Engineer: The target is a YdhG-like domain-containing protein from an unclassified Pedobacter, possibly just one domain of it: MKPVEAYISQFNEPARSMLNEIRSIFFELFPDIEERISYNMPSYRNEKYTLYFAGYKNHIGFYPIGRGIELEDELSDYRAKNAKDTLHFPYNNPLPTELIKKIIMLHLTS

The starting binder is a nanobody, numbered sequentially along its chain: DVQLQASGGGSVQAGGSLRLSCVASQNISNISLLGWYRQVPGSQRERVALIYKSSAFYAGSVEGRFTISRDNAKNSIYLQMNNLKPEDSAVYYCRALRRKSYWGQGTQVTVSS

Backbone model:
């Protein structure tokens, strides 16, 4: 079992399915992306940039997504109030899958 | 390996239009991510437009003015640039992302006020 698969397997639904959905987007966009556990969470990197996500009690955390990105109007509802450059995706709402694809694509192809 | 050859740059007055072309050495139909980037001397190369399958994404500064497209039959990627501004002056590079990034050699765009 790959380390990220083991990490995700410890979560209950709906978190497990939502975490797996985000993971699948990384490989859909970038089949050869480097995946590892870093800082005790899934990480995805290329030569310049790294993105992380993690499961928490009531949401998925996704970072770092700095301010001033082209998508800011779409991102504002997901910005964490108490954490720099962090997006929250609550488990009680559908994942914004098309937005997450845009975020990953734009960040890792900067 | 994919080789890309960019063309269509030139000089134009502000408000003008240009169409950039990028021809690939191989079939691009199985390449999901294609794009156009630009670089001004002394600055980092910046993303202008991407096309993922049939969906296009644009930098805020060019949205509504630029259109990226692909023609898989001609192994080509295009950037239609309308209502050009002096700040659009740069060397424009096409990019194909397969297992790694492949870049065109660049084509100069110069927009005079």
């Amino acid at each position: 079992m790959k380390p990220v698969e083991a990490y995700i397997s410890q979560f209950n639904e709906p978190a497990r399915s939502m975490l797996n959905e985000i993971r699948s987007i990384f490989f859909e966009l970038f089949p050869d992306i480097e995946e590892r556990i870093s800082y005790n969470m899934p990480s995805y990197r290329n030569e310049k940039y790294t993105l992380y996500f993690a499961g928490y009690k009531n949401h998925i955390g996704f970072y770092p997504i700095g301010r001033g990105i082209e998508l800011e109007d779409e991102l504002s509802d997901y910005r964490a109030k108490n954490a720099k450059d962090t997006l929250h995706f609550p488990y009680n709402n559908p994942l914004p899958t098309e937005l997450i694809k845009k975020i990953i694509m734009l960040h890792l192809t900067s | 390996d994919v080789q890309l050859q960019a063309s269509g740059g030139g000089s134009v007055q502000a408000g003008g239009s240009l169409r950039l072309s990028c021809v690939a050495s191989q079939n691009i139909s199985n390449i999901s991510l294609l794009g156009w980037y630009r670089q001004v001397p002394g600055s980092q190369r910046e993303r202008v437009a991407l096309i993922y399958k049939s969906s296009a994404f644009y930098a805020g500064s060019v949205e509504g003015r630029f259109t990226i497209s692909r023609d898989n039959a001609k192994n080509s990627i295009y950037l239609q640039m309308n209502n050009l501004k002096p700040e659009d002056s740069a060397v424009y590079y096409c990019r194909a992302l397969r297992r790694k990034s492949y870049w065109g050699q660049g084509t100069q765009v110069t927009v005079s006020s």

How does it sit?

Analyst: Every structure and binding outcome here is a computed prediction, not a measurement. The binder's L33, L50, Y52 and F57 gather around M105 on a target helix, and L33 and L97 touch the target's F30 in a nearby loop. Binder Y37, R47 and R95 hydrogen-bond to the target backbone at L106 and T109. Binder R47, K53 and R99 form salt bridges with target E70, E28 and D32, respectively.

Engineer: The binder's L33, in CDR1, rests against target F30 and M105. Does L33Q damage predicted binding?

Analyst: It does, severely. No reliable pose emerges. Glutamine probably puts a polar amide among greasy side chains that cannot replace its hydrogen bonds to water.

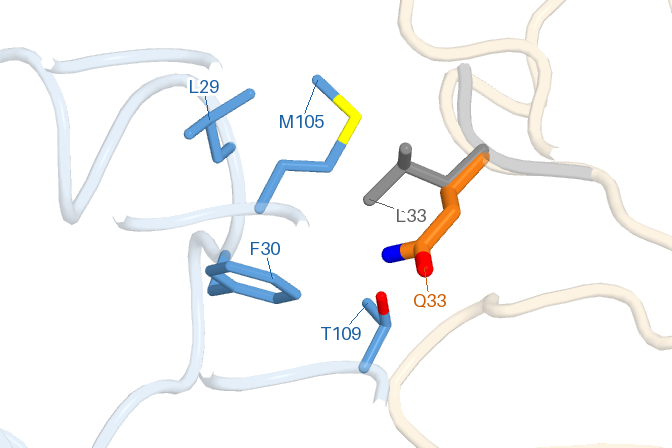
L33Q laid onto the parent's pose near target L29, F30, M105 and T109, with the old side chain gray, the new one orange and target residues blue. Only one of the repeated predictions is pictured each time, with dashes for its possible hydrogen bonds; the discussion ignores those that don't recur across predictions.

Engineer: In CDR2, Y52 hydrogen-bonds to target E28 and touches L29 and M105. True or false: Y52T is predicted to bind less tightly than the parent, our best design so far.

Analyst: False; the two are roughly equal, and we keep the parent. Threonine retains only L29, while the binder's F57 picks up target L106. The tyrosine's hydrogen bond appears dispensable here.

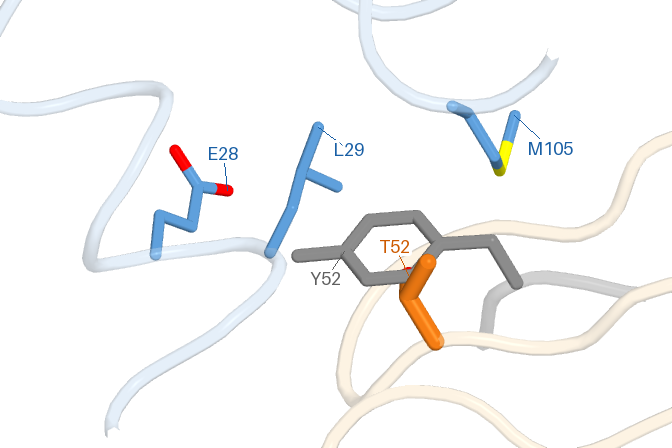
Y52T beside target E28, L29 and M105.

Engineer: Take L33W, K53L and F57I together. L33 touches target F30 and M105, K53 pairs with E28, and F57 lies against K102 and M105. Is this design worse at binding?

Analyst: No, it is predicted to be about equivalent, so the parent stays. W33 spans target L29, F30, M105 and T109 and hydrogen-bonds to L29's backbone. L53 has no lasting contact, and I57 keeps only M105. Elsewhere, binder L97 gains T109 and L50 loses M105. Gains and losses may cancel.

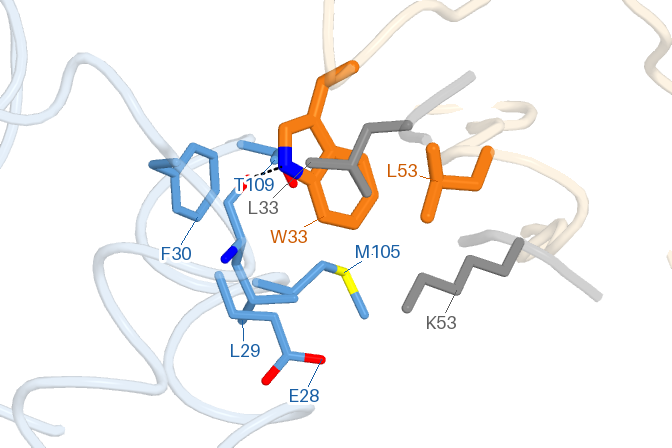
L33W and K53L with target E28, L29, F30, M105 and T109.

Engineer: Can L33D, replacing that same leucine against target F30 and M105, be regarded as beneficial?

Analyst: No, it is predicted to be highly detrimental, with no dependable pose. Burying a charge in a nonpolar patch is costly, which would fit the glutamine result.

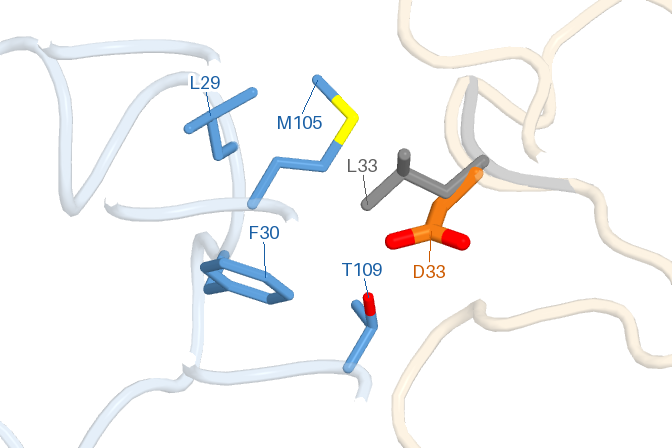
L33D laid onto the parent's pose near target L29, F30, M105 and T109.

Engineer: Consider L33F, A59D and R99S. L33 meets target F30 and M105, A59 grazes E70, and R99 lies against D32 in a salt bridge. Is predicted binding better, or not?

Analyst: Not. It's far worse, and the binder has no convincing placement. D59 might repel E70, and serine cannot form the salt bridge. Phenylalanine might fit badly, though the larger tryptophan was accommodated earlier. We cannot separate these effects.

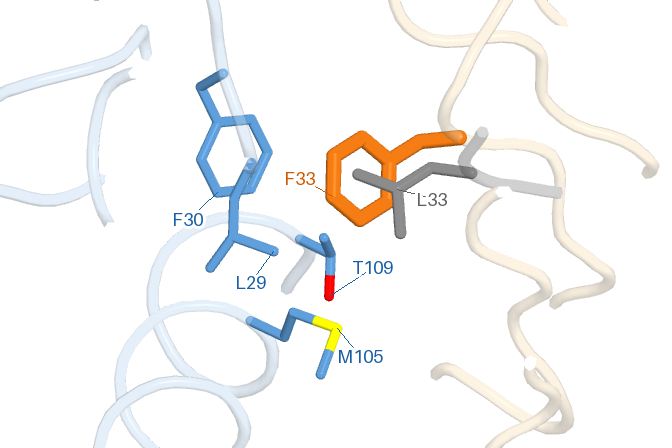
L33F among target L29, F30, M105 and T109.

Engineer: In CDR3, L97 touches target F30. Assess whether L97F damages binding.

Analyst: It doesn't; predicted binding improves, and this becomes the parent. F97 lies against target T109, and the binder's S101 gains a backbone hydrogen bond to E47. The broader ring may seat CDR3 better at the end of the helix.

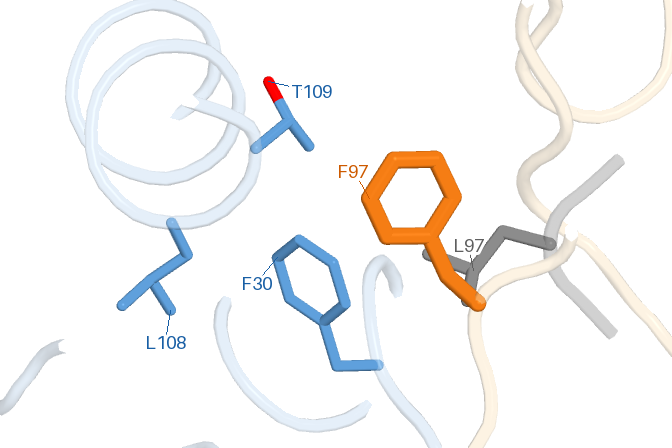
L97F near target F30, L108 and T109.

Engineer: F97N replaces that ring on target T109. True or false: this design binds less tightly than the parent.

Analyst: True, far less tightly by prediction, and its pose is uncertain. Asparagine is small and polar, so it probably cannot supply the nonpolar surface that leucine and phenylalanine offer.

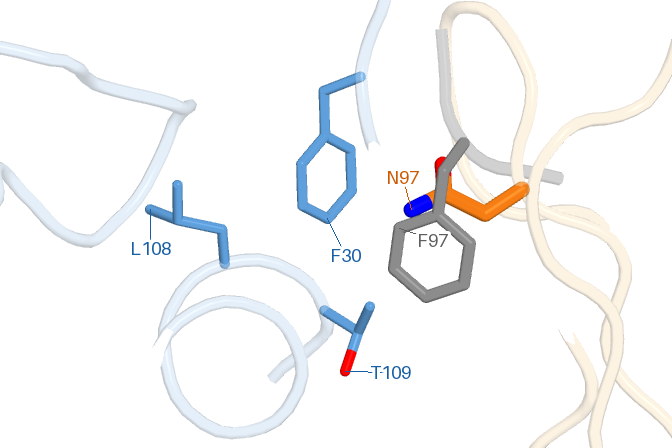
F97N near target F30, L108 and T109.

Engineer: What about Y52L, F57D and R98H? In this parent, Y52 touches target E28 and L29, hydrogen-bonding to E28's side chain and backbone. F57 touches M105, and R98 pairs with D32. Is the design worse?

Analyst: Yes, it is predicted to be much worse, with no trustworthy pose. A carboxylate beside M105 is a plausible cause, but the tyrosine's hydrogen bonds and the arginine's charge disappear too.

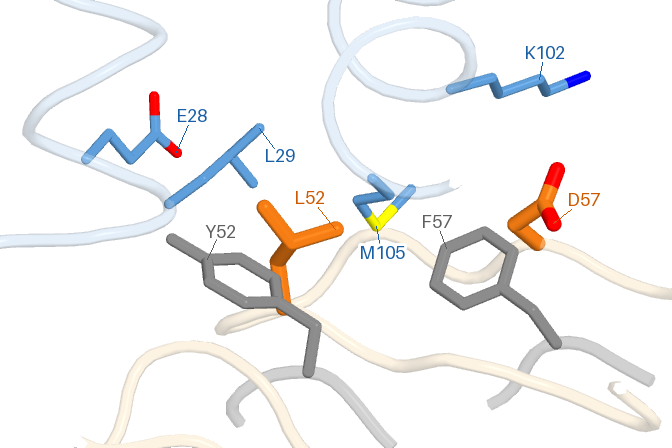
Y52L and F57D with target E28, L29, K102 and M105.

Engineer: Can Y52E, R95N and S101I together be regarded as beneficial? Y52 holds target E28 and L29, R95 hydrogen-bonds to T109's backbone, and S101's backbone bonds to E47.

Analyst: No, the prediction is strongly unfavorable and gives no settled pose. E52 would put a negative charge near E28, and N95 may be too short to reach T109. Neither explanation is isolated, nor is isoleucine's contribution.

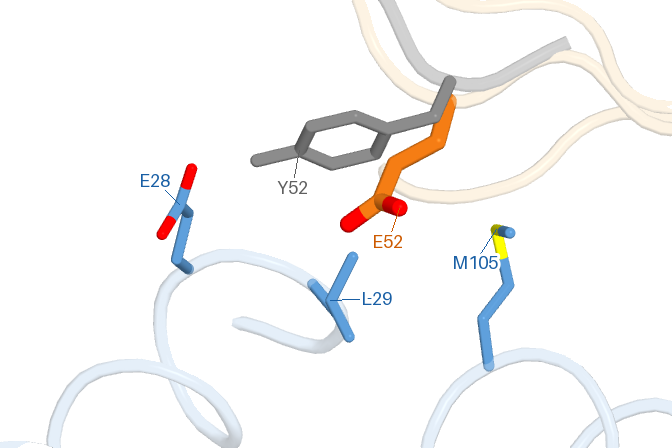
Y52E laid onto the parent's pose near target E28, L29 and M105.

Engineer: F97Y adds a hydroxyl to the ring resting on target T109. Is binding better, or not?

Analyst: Not. It's predicted to be worse, though the drop is smaller than with asparagine. The pose is again unreliable. The hydroxyl may lack room or a partner, suggesting that this site prefers a wholly nonpolar side chain.

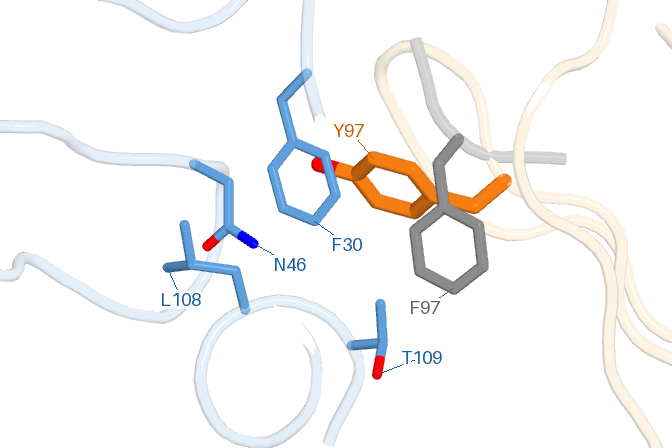
F97Y near target F30, N46, L108 and T109.

Engineer: The binder's A59 only brushes target E70. Does A59Y damage binding?

Analyst: It does; predicted binding suffers. Tyrosine merely skims E70 and L106. Binder R47 gains contact with T109, but S101 loses its bond to E47. The extra bulk may shift the binder while adding little packing.

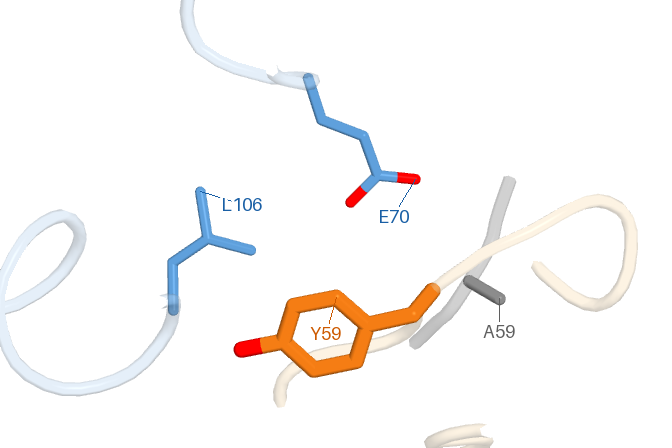
A59Y beside target E70 and L106.

Engineer: L33 still sits against target F30 and M105. True or false: L33V binds less tightly than the parent.

Analyst: False; it is predicted to bind more tightly, and we carry it forward. V33 touches target L29 and F30. Its neighbor S32 now meets L29 and hydrogen-bonds to E28's backbone, while Y52 loses its bond to E28. A shorter, still nonpolar side chain may let CDR1 settle closer.

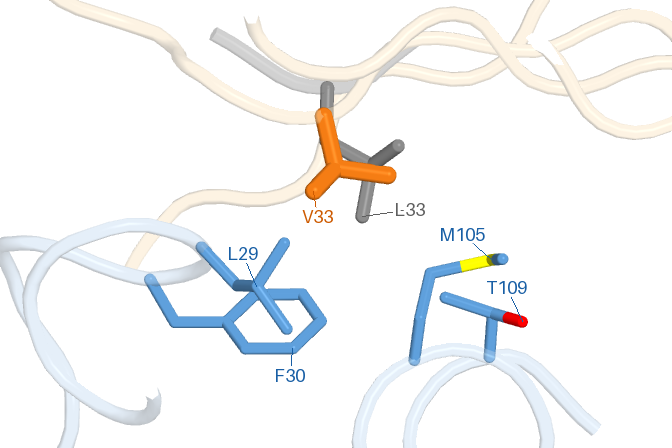
L33V among target L29, F30, M105 and T109.

Engineer: Take Y52L, F57K and R98H. Y52 now touches target L29 and M105, F57 touches E70, M105 and L106, and R98 pairs with D32. Is this design worse?

Analyst: Yes, far worse in the prediction, with no credible pose. Either charge at 57 may be unwelcome against the helix. But both of those designs also carry Y52L and R98H, which could be responsible instead.

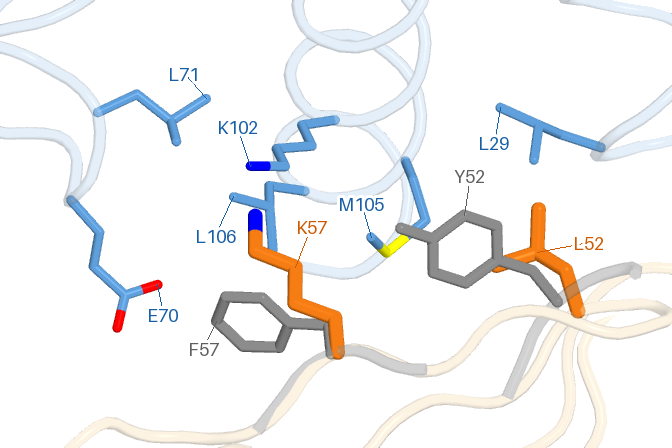
Y52L and F57K laid onto the parent's pose near target L29, E70, L71, K102, M105 and L106.

Engineer: The binder's K100 lies against target E47. Can K100R be regarded as beneficial?

Analyst: No, it is predicted to be inconsequential, and lysine stays. Arginine keeps the charge but hardly reaches E47, suggesting that this contact contributes little.

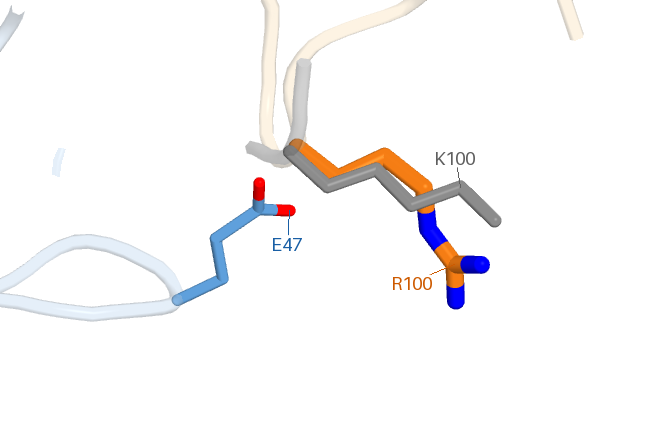
K100R beside target E47.

Engineer: S32 hydrogen-bonds to the target's E28 backbone and touches L29 and P31. Is binding better after S32P, or not?

Analyst: Better, yes, according to the prediction, so this is the new parent. Proline gives up the hydrogen bond but keeps L29 and P31. Binder V33 gains M105, and Y52 again touches and hydrogen-bonds to E28. Proline restricts the backbone, which may hold CDR1 in a suitable shape.

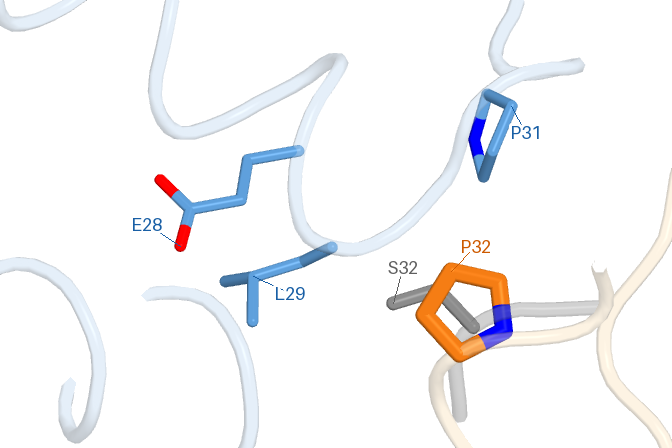
S32P near target E28, L29 and P31.

Engineer: Assess whether S55M, F57L and R98G together damage binding. S55 has no consistent target contact, F57 touches E70 and L106, and R98 forms a salt bridge with D32.

Analyst: They don't; predicted binding improves, and all three are kept. M55 reaches target K101 and K102, while L57 covers K102, M105 and L106. G98 scarcely touches D32, and binder K53 loses its salt bridge with E28. Packing along the helix, including the lysines' hydrocarbon stems, may outweigh the lost charge pairs, though no single mutation can take the credit.

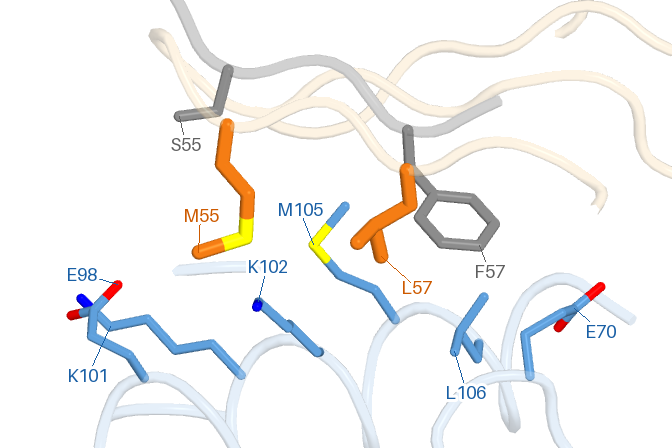
F57L and S55M with target E70, E98, K101, K102, M105 and L106.

Engineer: V33 now contacts target L29, F30 and M105. True or false: V33L binds less tightly than the parent.

Analyst: True, predicted binding is weaker, so valine stays. Leucine keeps F30 and M105 but loses L29. Binder M55 trades K101 for M105, and G60's backbone gains a hydrogen bond to E70. Valine is favored over leucine in both backgrounds, possibly because it fits better beside L29.

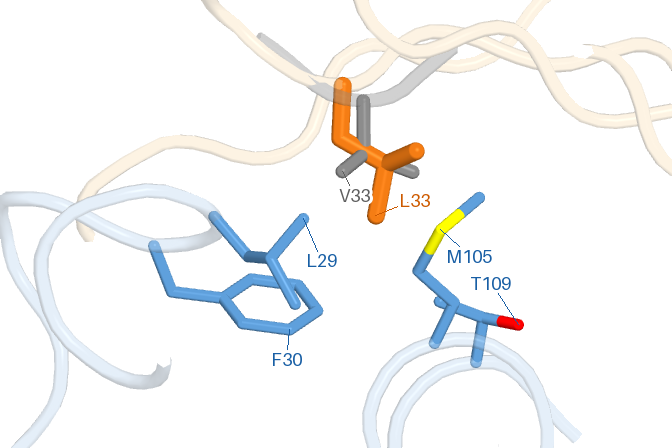
V33L among target L29, F30, M105 and T109.

Engineer: Which design comes out best overall?

Analyst: The one carrying S32P, L33V, S55M, F57L, L97F and R98G. It is predicted to bind far better than the start, with a confidently modelled interface: DVQLQASGGGSVQAGGSLRLSCVASQNISNIPVLGWYRQVPGSQRERVALIYKSMALYAGSVEGRFTISRDNAKNSIYLQMNNLKPEDSAVYYCRAFGRKSYWGQGTQVTVSS

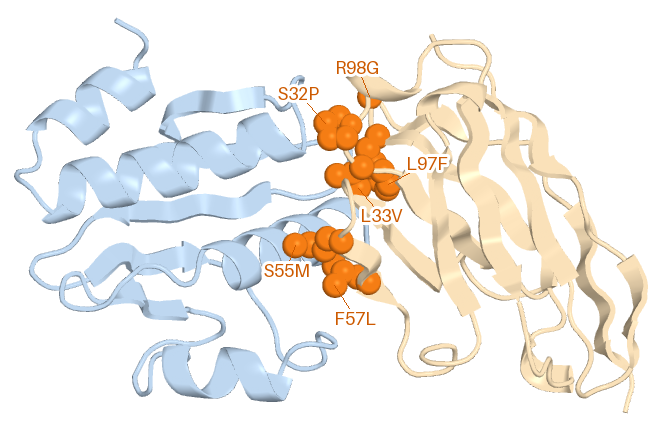
The whole final complex, with the target pale blue, the binder pale orange and side chains that differ from the start as orange spheres.

Engineer: What does this target want from a binder?

Analyst: The predictions favor nonpolar coverage of the target's L29, F30, M105, L106 and T109. On the binder, that means proline at 32, compact valine at 33 and phenylalanine at 97. L50 and Y52 add packing, although threonine was tolerated at 52. Methionine at 55 and leucine at 57 extend the coverage along the helix, and are favored as a set with glycine at 98.

The best model also retains hydrogen bonds from binder Y37, R47 and R95 to the target backbone at L106 and T109, and from the CDR3 backbone to D32 and E47. It does without the starting salt bridges.

The predictions argue against glutamine or aspartate at 33, asparagine or tyrosine at 97, and tyrosine at 59. Charges at 52 and 57 are also suspect, though they appear only alongside other mutations.